# Designing a minibinder against a RelE/ParE family toxin

The target is a type II toxin-antitoxin system RelE/ParE family toxin.

Target sequence: MVWKSKNVRIIFKDDAKISYKRLNAIVKDQKSKNTNKSFEISLLNSIEQKISILKTNPFYGDNISKKIIPEKYDVSNLWRMEITGYWRMLYAIEGTDIEIICFILDILDHDSYNKIFRYRKR

Starting binder: NIDDDSLSTAAGRSRRWRALLARIRYYRRRLRRAKARGDRAAAEEAEAEVRRIIMMIVELFADD

Co-folded model of the target and the binder:
């Protein structure tokens, strides 16, 4: 199997990186104030769990039909994973002869996800 | 004369991302053709180009 013989790397693209950094900052602040349970902590833990899954199986998520891939991502393949209930993590897979790279494109709550996918664009 | 030409802006990075992906598709076609004709040297060169372009994409979104 291709991914079993290749290293898998996770790279956060602009929007996803901003979301991820913001979430980490919120969680860091909460923990500094002795908050050990929150939605943000649960969300971050879920993201980390899904990243760990991708490192062992990049194809674990749902493949999104090429016909409905939003133009904003500029990709020819798009994958989706559910996080903490109604949140979604969107990623694209690229590979070389020696590695696979999962580009995390967006981390969206339910309403943001539905808004992006209700706007059909060719 | 658009600020989105800069790699420091999201728009500039998005155009670079699209251009680099198109280059990967180009070299993957060259790789397939080289393998079909048994040209190992050309295949290795095309694979090296794909690796180089992937690293450019990784660096495009890397933190400093």
């Amino acid at each position: 199997m291709v991914w079993k013989s290749k290293n898998v790397r996770i790279i956060f693209k602009d929007d996803a990186k901003i979301s991820y950094k913001r979430l980490n900052a919120i969680v860091k602040d909460q923990k500094s104030k002795n908050t050990n349970k929150s939605f943000e902590i649960s969300l971050l833990n879920s993201i980390e769990q899904k990243i760990s899954i991708l490192k062992t199986n990049p194809f674990y998520g749902d493949n999104i039909s090429k016909k409905i891939i939003p133009e904003k991502y500029d990709v020819s393949n798009l994958w989706r994973m559910e996080i903490t209930g109604y949140w979604r993590m969107l990623y694209a897979i690229e590979g070389t002869d020696i590695e696979i790279i999962c580009f995390i494109l967006d981390i969206l709550d339910h309403d943001s996800y539905n808004k992006i996918f209700r706007y059909r664009k060719r | 004369n658009i600020d989105d030409d800069s790699l420091s802006t999201a728009a500039g990075r998005s155009r670079r991302w699209r251009a680099l992906l198109a280059r990967i598709r180009y070299y993957r076609r060259r790789l397939r053709r080289a393998k079909a004709r048994g040209d190992r040297a050309a295949a290795e060169e095309a694979e090296a180009e794909v690796r180089r372009i992937i690293m450019m994409i990784v660096e495009l979104f890397a933190d400093d």

Every structure and outcome here is a computational prediction, and none comes from an assay.

## Contacts along both binder helices

Problem 1. Binder R28 forms a salt bridge with target E94 and hydrogen-bonds to the target G95 backbone. Binder E47 lies against target D97, a like charge, I57 rests on target F103, and D63 pairs with target K17 and K21. Is R28E/E47Y/I57R/D63E a predicted gain, loss or neutral change for binding?

Solution. A predicted loss, so the starting design remains the reference, the best so far and the basis for the next round. The variant has no reliable placement on the target. Putting an acid near target E94 and a charge against target F103 could both be costly.

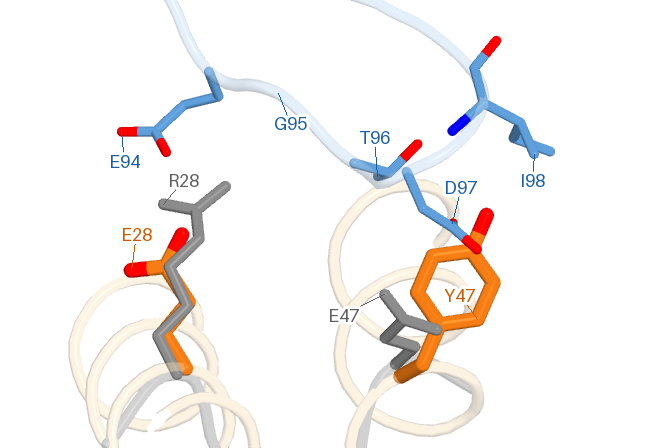
R28E and E47Y are overlaid on the reference pose near target E94 and D97, with old side chains gray, new ones orange and target residues blue. These views use one predicted model apiece and draw its polar contacts as dashes; the text counts only contacts that most of the models share.

Problem 2. Binder R13 pairs with target D14, R25 grazes target S76, and R28 holds target E94 and G95. Binder F61 lies on target K13 and D14, its backbone hydrogen-bonding to target K17. Do the predictions make R13S/R25Y/R28V/F61W worth synthesizing for tighter binding?

Solution. No, it is expected to bind worse. Its pose is uncertain, but removing arginines that pair with target acids is a plausible cause.

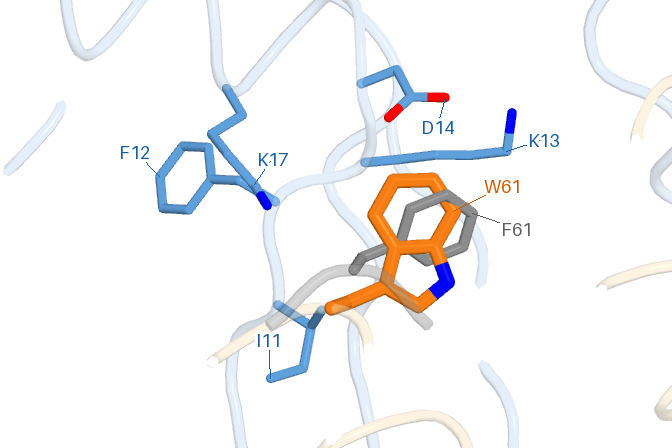
F61W is overlaid on the reference pose near target K13, D14 and K17.

Problem 3. Binder R51 rests on target T96 and I98 and pairs with target D97, which binder E47 also touches. Binder F61 meets target K13, D14 and K17, and D63 pairs with target K17 and K21. How would E47Q/R51L/F61W/D63E change engagement with the target?

Solution. It weakens predicted engagement, and no dependable contacts emerge. Leucine cannot keep the R51 salt bridge, and tryptophan may be too bulky at position 61, though neither effect is isolated.

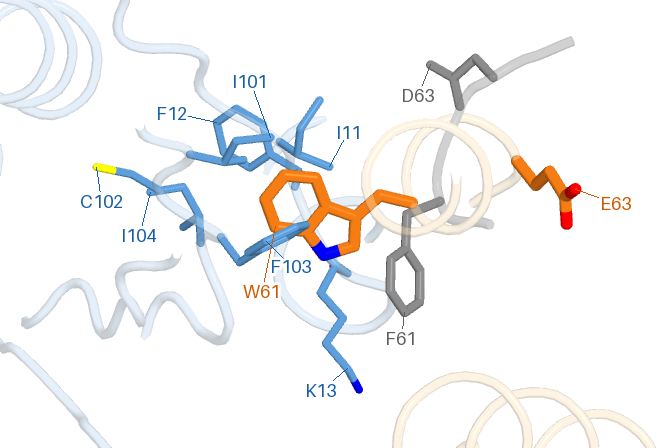
F61W and D63E are overlaid on the reference pose near target I11, K13 and F103.

Problem 4. Binder A10 has no lasting contact, R13 and R51 pair with target D14 and D97 respectively, and F61 covers target K13 and D14. How would binding shift with A10K/R13V/R51Y/F61G?

Solution. It is predicted to weaken. No clear pose results, but the variant gives up salt-bridging arginines and an aromatic ring, and glycine may also loosen the second helix.

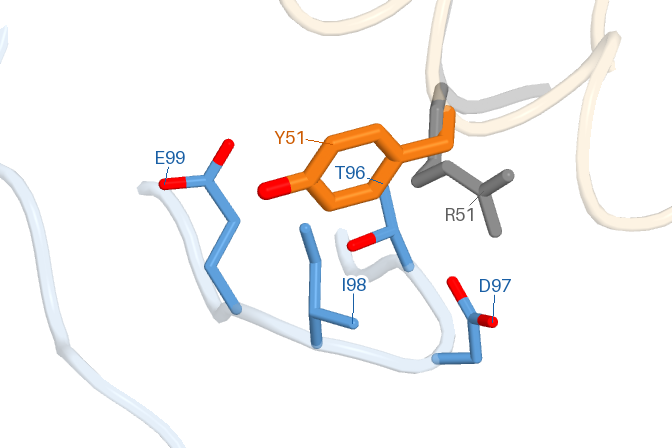
R51Y is overlaid on the reference pose near target T96, D97 and I98.

Problem 5. Binder I24 only brushes target E94, A10 has no steady partner, and R13 and R51 pair with target D14 and D97. Is A10R/R13Y/I24N/R51N a gain, a loss or neutral?

Solution. A computed loss, with the contacts unresolved. An arginine at position 10 apparently does not compensate for those removed, and asparagine is generally a poor helix former.

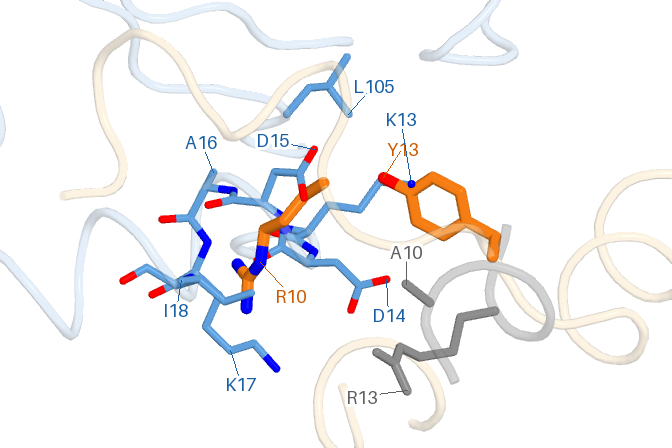
R13Y and A10R are overlaid on the reference pose near target K13, D14 and D15.

## The acidic stretch from target E94 to D97

Problem 6. Binder R13 pairs with target D14, and R28 holds target E94 and G95. Binder S14 and I24 skim target D74 and E94, respectively. Is R13H/S14E/I24V/R28M worth making for tighter predicted binding?

Solution. No, the modelled binding is worse, and the pose is in doubt. The substitutions remove positive charge and add negative charge near target acids, which probably makes a poorer electrostatic match.

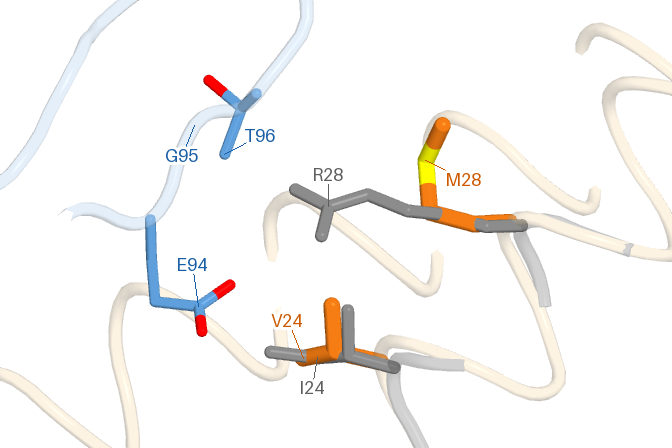
R28M and I24V are overlaid on the reference pose near target E94, G95 and T96.

Problem 7. Binder R28 holds target E94 and G95, E47 sits against target D97, and K35 and I53 have no steady partners. How would R28K/K35R/E47Q/I53V change engagement?

Solution. It strengthens predicted engagement, and all four substitutions enter the reference. Binder K28 keeps the salt bridge and backbone hydrogen bond, Q47 still touches target D97, and V58 now reaches target R9. Binder R35 and V53 make no lasting contact. Removing repulsion at position 47 while keeping a cation at 28 may explain the gain, although E47Q was also part of the loss in round 3.

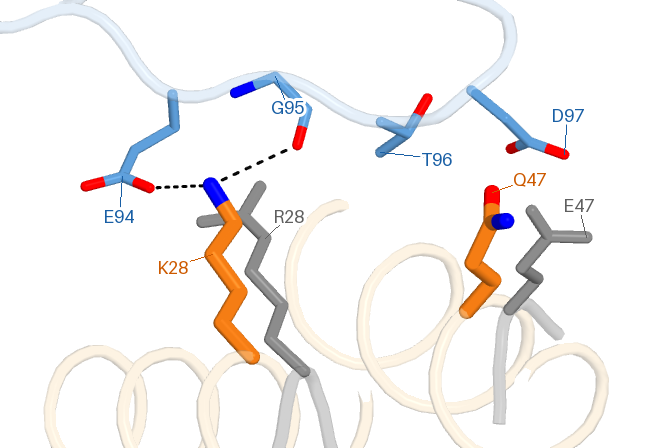
R28K and E47Q are shown with target E94, G95 and D97.

## The surface around target I11, K13 and F103

Problem 8. Binder W17 nestles against target K13, V75, F103 and L105 and hydrogen-bonds to the target Y73 backbone. How would binding shift with W17Y?

Solution. It is predicted to weaken sharply, leaving no trustworthy pose. This substitution stands alone, so the loss belongs to it. In this reference, the binder seems to depend on the broad surface and ring NH of tryptophan.

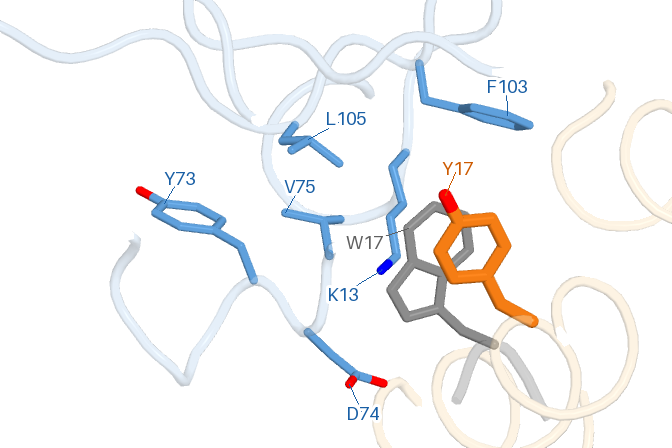
W17Y is shown with target K13, Y73, V75, F103 and L105.

Problem 9. Binder V58 rests on target R9 and I11, F61 meets target K13, D14 and K17, D63 pairs with target K17, and D64 has no steady partner. Is V58L/F61G/D63Y/D64L a gain, a loss or neutral?

Solution. A large predicted loss. The variant cannot be placed reliably, but losing the F61 ring and the D63 charge together plausibly frees the binder's C-terminal end.

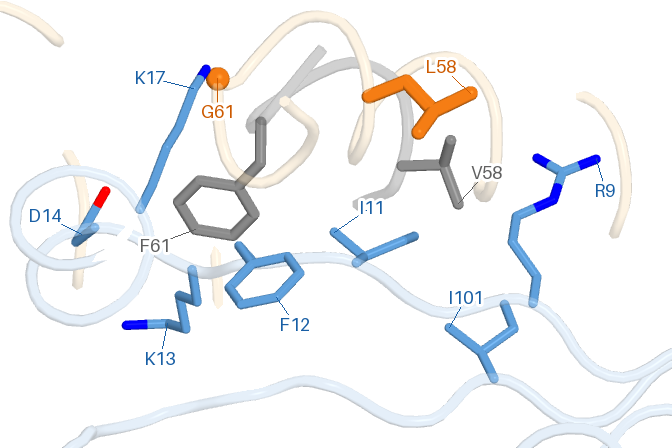
F61G and V58L are shown with target R9, I11, K13 and K17.

Problem 10. Binder W17 lies on the patch around target F103, and I24 grazes target E94. Binder R51 pairs with target D97, and D63 with target K17. Do the predictions justify synthesizing W17M/I24A/R51F/D63R?

Solution. No, it is expected to bind far worse, and its contacts are unclear. Likely liabilities include the missing ring at position 17, the lost salt bridges and an arginine facing target K17.

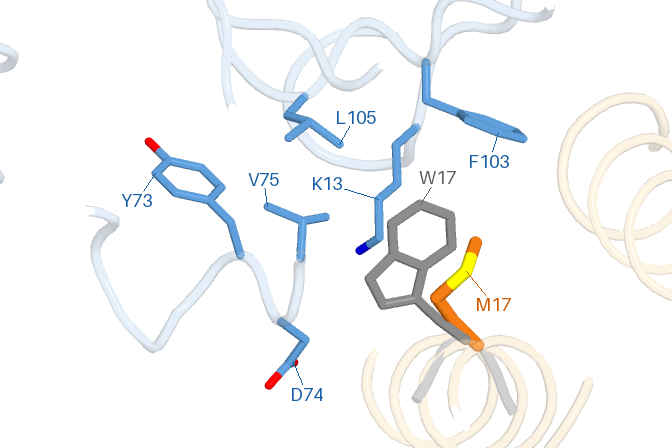
W17M is overlaid on the reference pose near target K13, V75 and F103.

Problem 11. Binder W17 touches target K13, Y73, V75, F103 and L105, and I57 also meets target F103. Binder I24 just reaches target E94, as M55 does target R9 and E99. How would W17Y/I24M/M55D/I57L change engagement?

Solution. Computed engagement strengthens, and this variant becomes the reference. Binder Y17 lies on target K13 and F103, M24 packs against target E94, D55 forms a salt bridge with target R9, and L57 stays on target F103.

Elsewhere, binder K28 and L31 settle onto target G95 and T96, and R35 pairs with target D97, while binder R13 leaves target D14 and L21 leaves target V75. W17Y alone was very costly, so its companions apparently compensate, perhaps by shifting the load toward target R9 and the acidic loop.

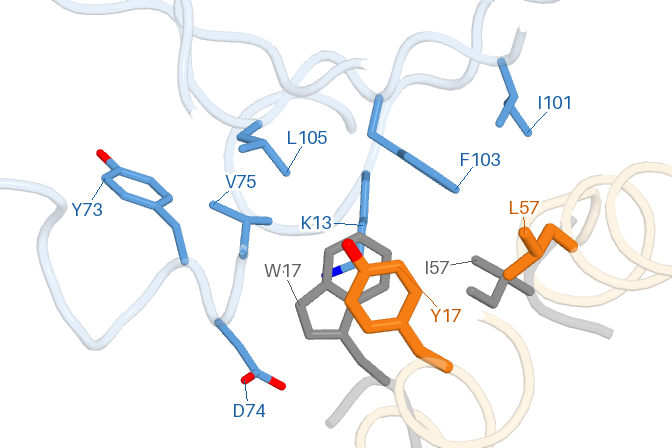
W17Y and I57L are shown with target K13, I101 and F103.

## Target R9 and the loop from G95 to I98

Problem 12. Binder R35 pairs with target D97, and D55 with target R9. Binder I54 sits on target R9, E99, I100 and I101, and F61 on target I11, K13 and F103. How would binding shift with R35E/I54D/D55L/F61L?

Solution. Predicted binding falls steeply, with no settled pose. Possible causes are an acid facing target D97, a charge at the closely packed position 54 and the loss of the partner for target R9.

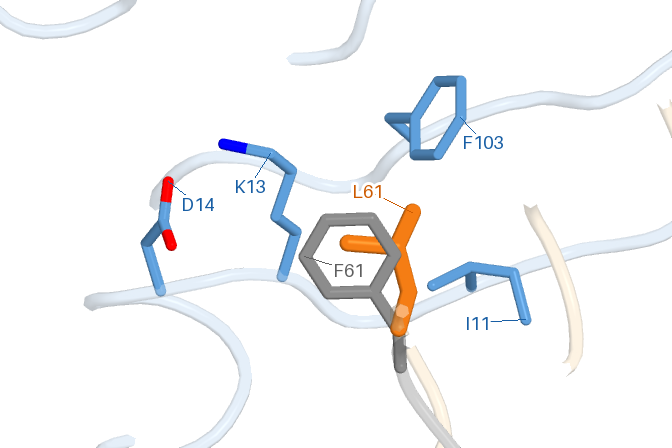
F61L is overlaid on the reference pose near target I11, K13 and F103.

Problem 13. Binder L21 and L31 lean on target E94 and T96, while binder R35 and D55 pair with target D97 and R9. Is L21Q/L31M/R35F/D55G a gain, a loss or neutral?

Solution. A large computed loss. The new arrangement is uncertain, but neither phenylalanine nor glycine can keep a salt bridge, which probably contributes.

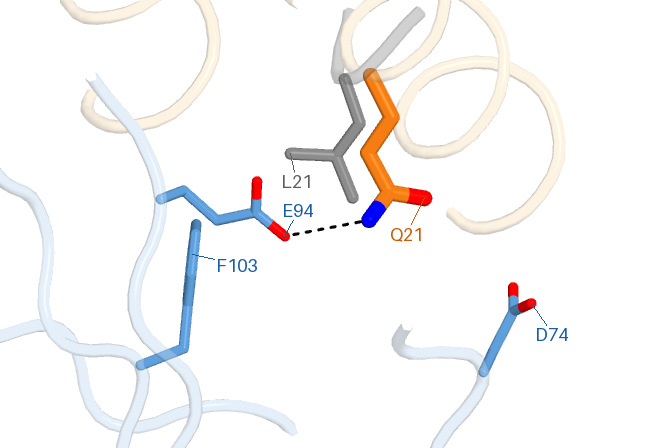
L21Q is shown with target D74, E94 and F103.

Problem 14. Binder A46, in the second helix, makes no steady contact with the target. Is A46I worth synthesizing for tighter predicted binding?

Solution. Yes, it is expected to bind better, and A46I joins the reference. Binder I46 has no steady contact either, but M24 gains packing against target G95, Q47 a hydrogen bond to target D97, and V50 packing against target E99. Direct contact cannot explain the gain; the larger side chain may adjust how the helices sit.

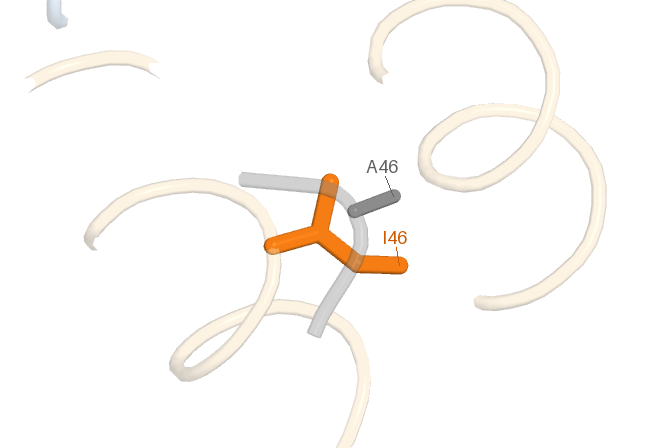
A46I is shown with no target residue near enough to draw.

Problem 15. Binder Q47 hydrogen-bonds to target T96 and D97 and lies against target T96 and I98. How would Q47R change engagement?

Solution. It greatly weakens predicted engagement, and no convincing pose remains. Although arginine complements the charge of target D97, it may be too long to reproduce the close hydrogen bonding of glutamine.

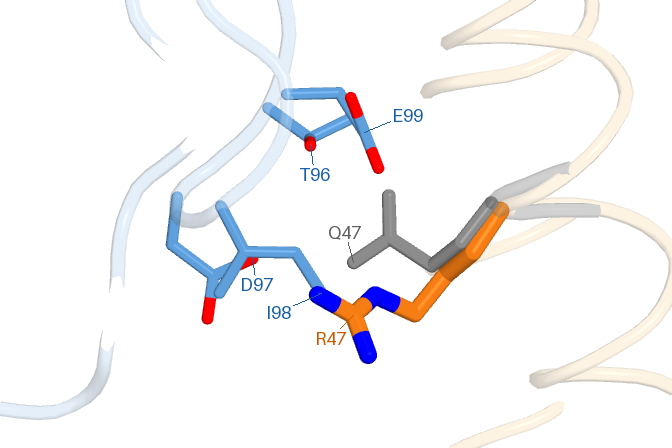
Q47R is overlaid on the reference pose near target T96, D97 and I98.

Problem 16. Binder K28 hydrogen-bonds to the target G95 backbone, L31 rests on target T96, R35 pairs with target D97, and L57 covers target I101 and F103. How would binding shift with K28R/L31R/R35E/L57F?

Solution. It is predicted to weaken greatly, so the reference stands. Binder R28 keeps the hydrogen bond, pairs with target E94 and touches target T96. Binder R31 pairs with target D97 and touches target I98, while F57 keeps the same partners. Binder Y17 and R25 gain hydrogen bonds to the target D74 backbone and to target S76.

Against this, binder E35 has no steady contact, Q47 loses its bond to target D97, and M24 and V50 leave target E94 and E99. These losses may outweigh the additions, but the contacts alone do not explain so large a drop.

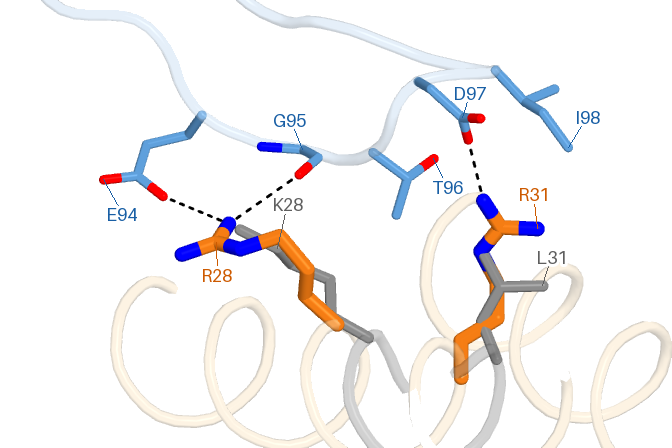
K28R and L31R are shown with target E94, G95, T96, D97 and I98.

## The whole interface

The best design comes from round 14 and is predicted to bind far better than the start. It carries W17Y/I24M/R28K/K35R/A46I/E47Q/I53V/M55D/I57L.

Final binder: NIDDDSLSTAAGRSRRYRALLARMRYYKRRLRRARARGDRAAAEEIQAEVRRVIDMLVELFADD

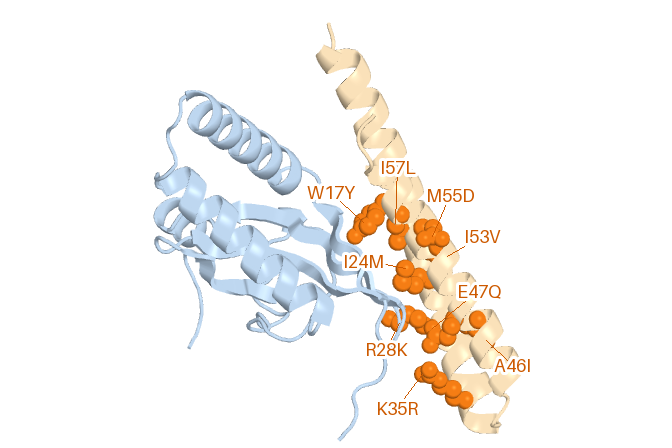
The final complex shows the target in pale blue, the binder in pale orange and side chains that differ from the start as orange spheres.

Around target E94 to E99, the predictions favor a mix of packing and well-placed polar groups. Binder L21, M24, L31 and V50 supply nonpolar surface, K28 hydrogen-bonds to the target G95 backbone, and R35 and R51 pair with target D97 and E99. Single substitutions support glutamine over arginine at binder position 47 and isoleucine over alanine at 46.

Over the target strands bearing I11, I101 and F103, they favor hydrophobic side chains at binder positions 54, 57, 58 and 61, with an aromatic ring at 17. Acids at binder positions 55 and 63 complement target R9 and target K17 and K21, respectively.

The predictions disfavor acids at binder positions 28 and 35, charges at 54 and 57, glycine at 55 or 61, and tyrosine at 17 without supporting changes. Most of these warnings come from grouped substitutions, so the share belonging to each position remains uncertain.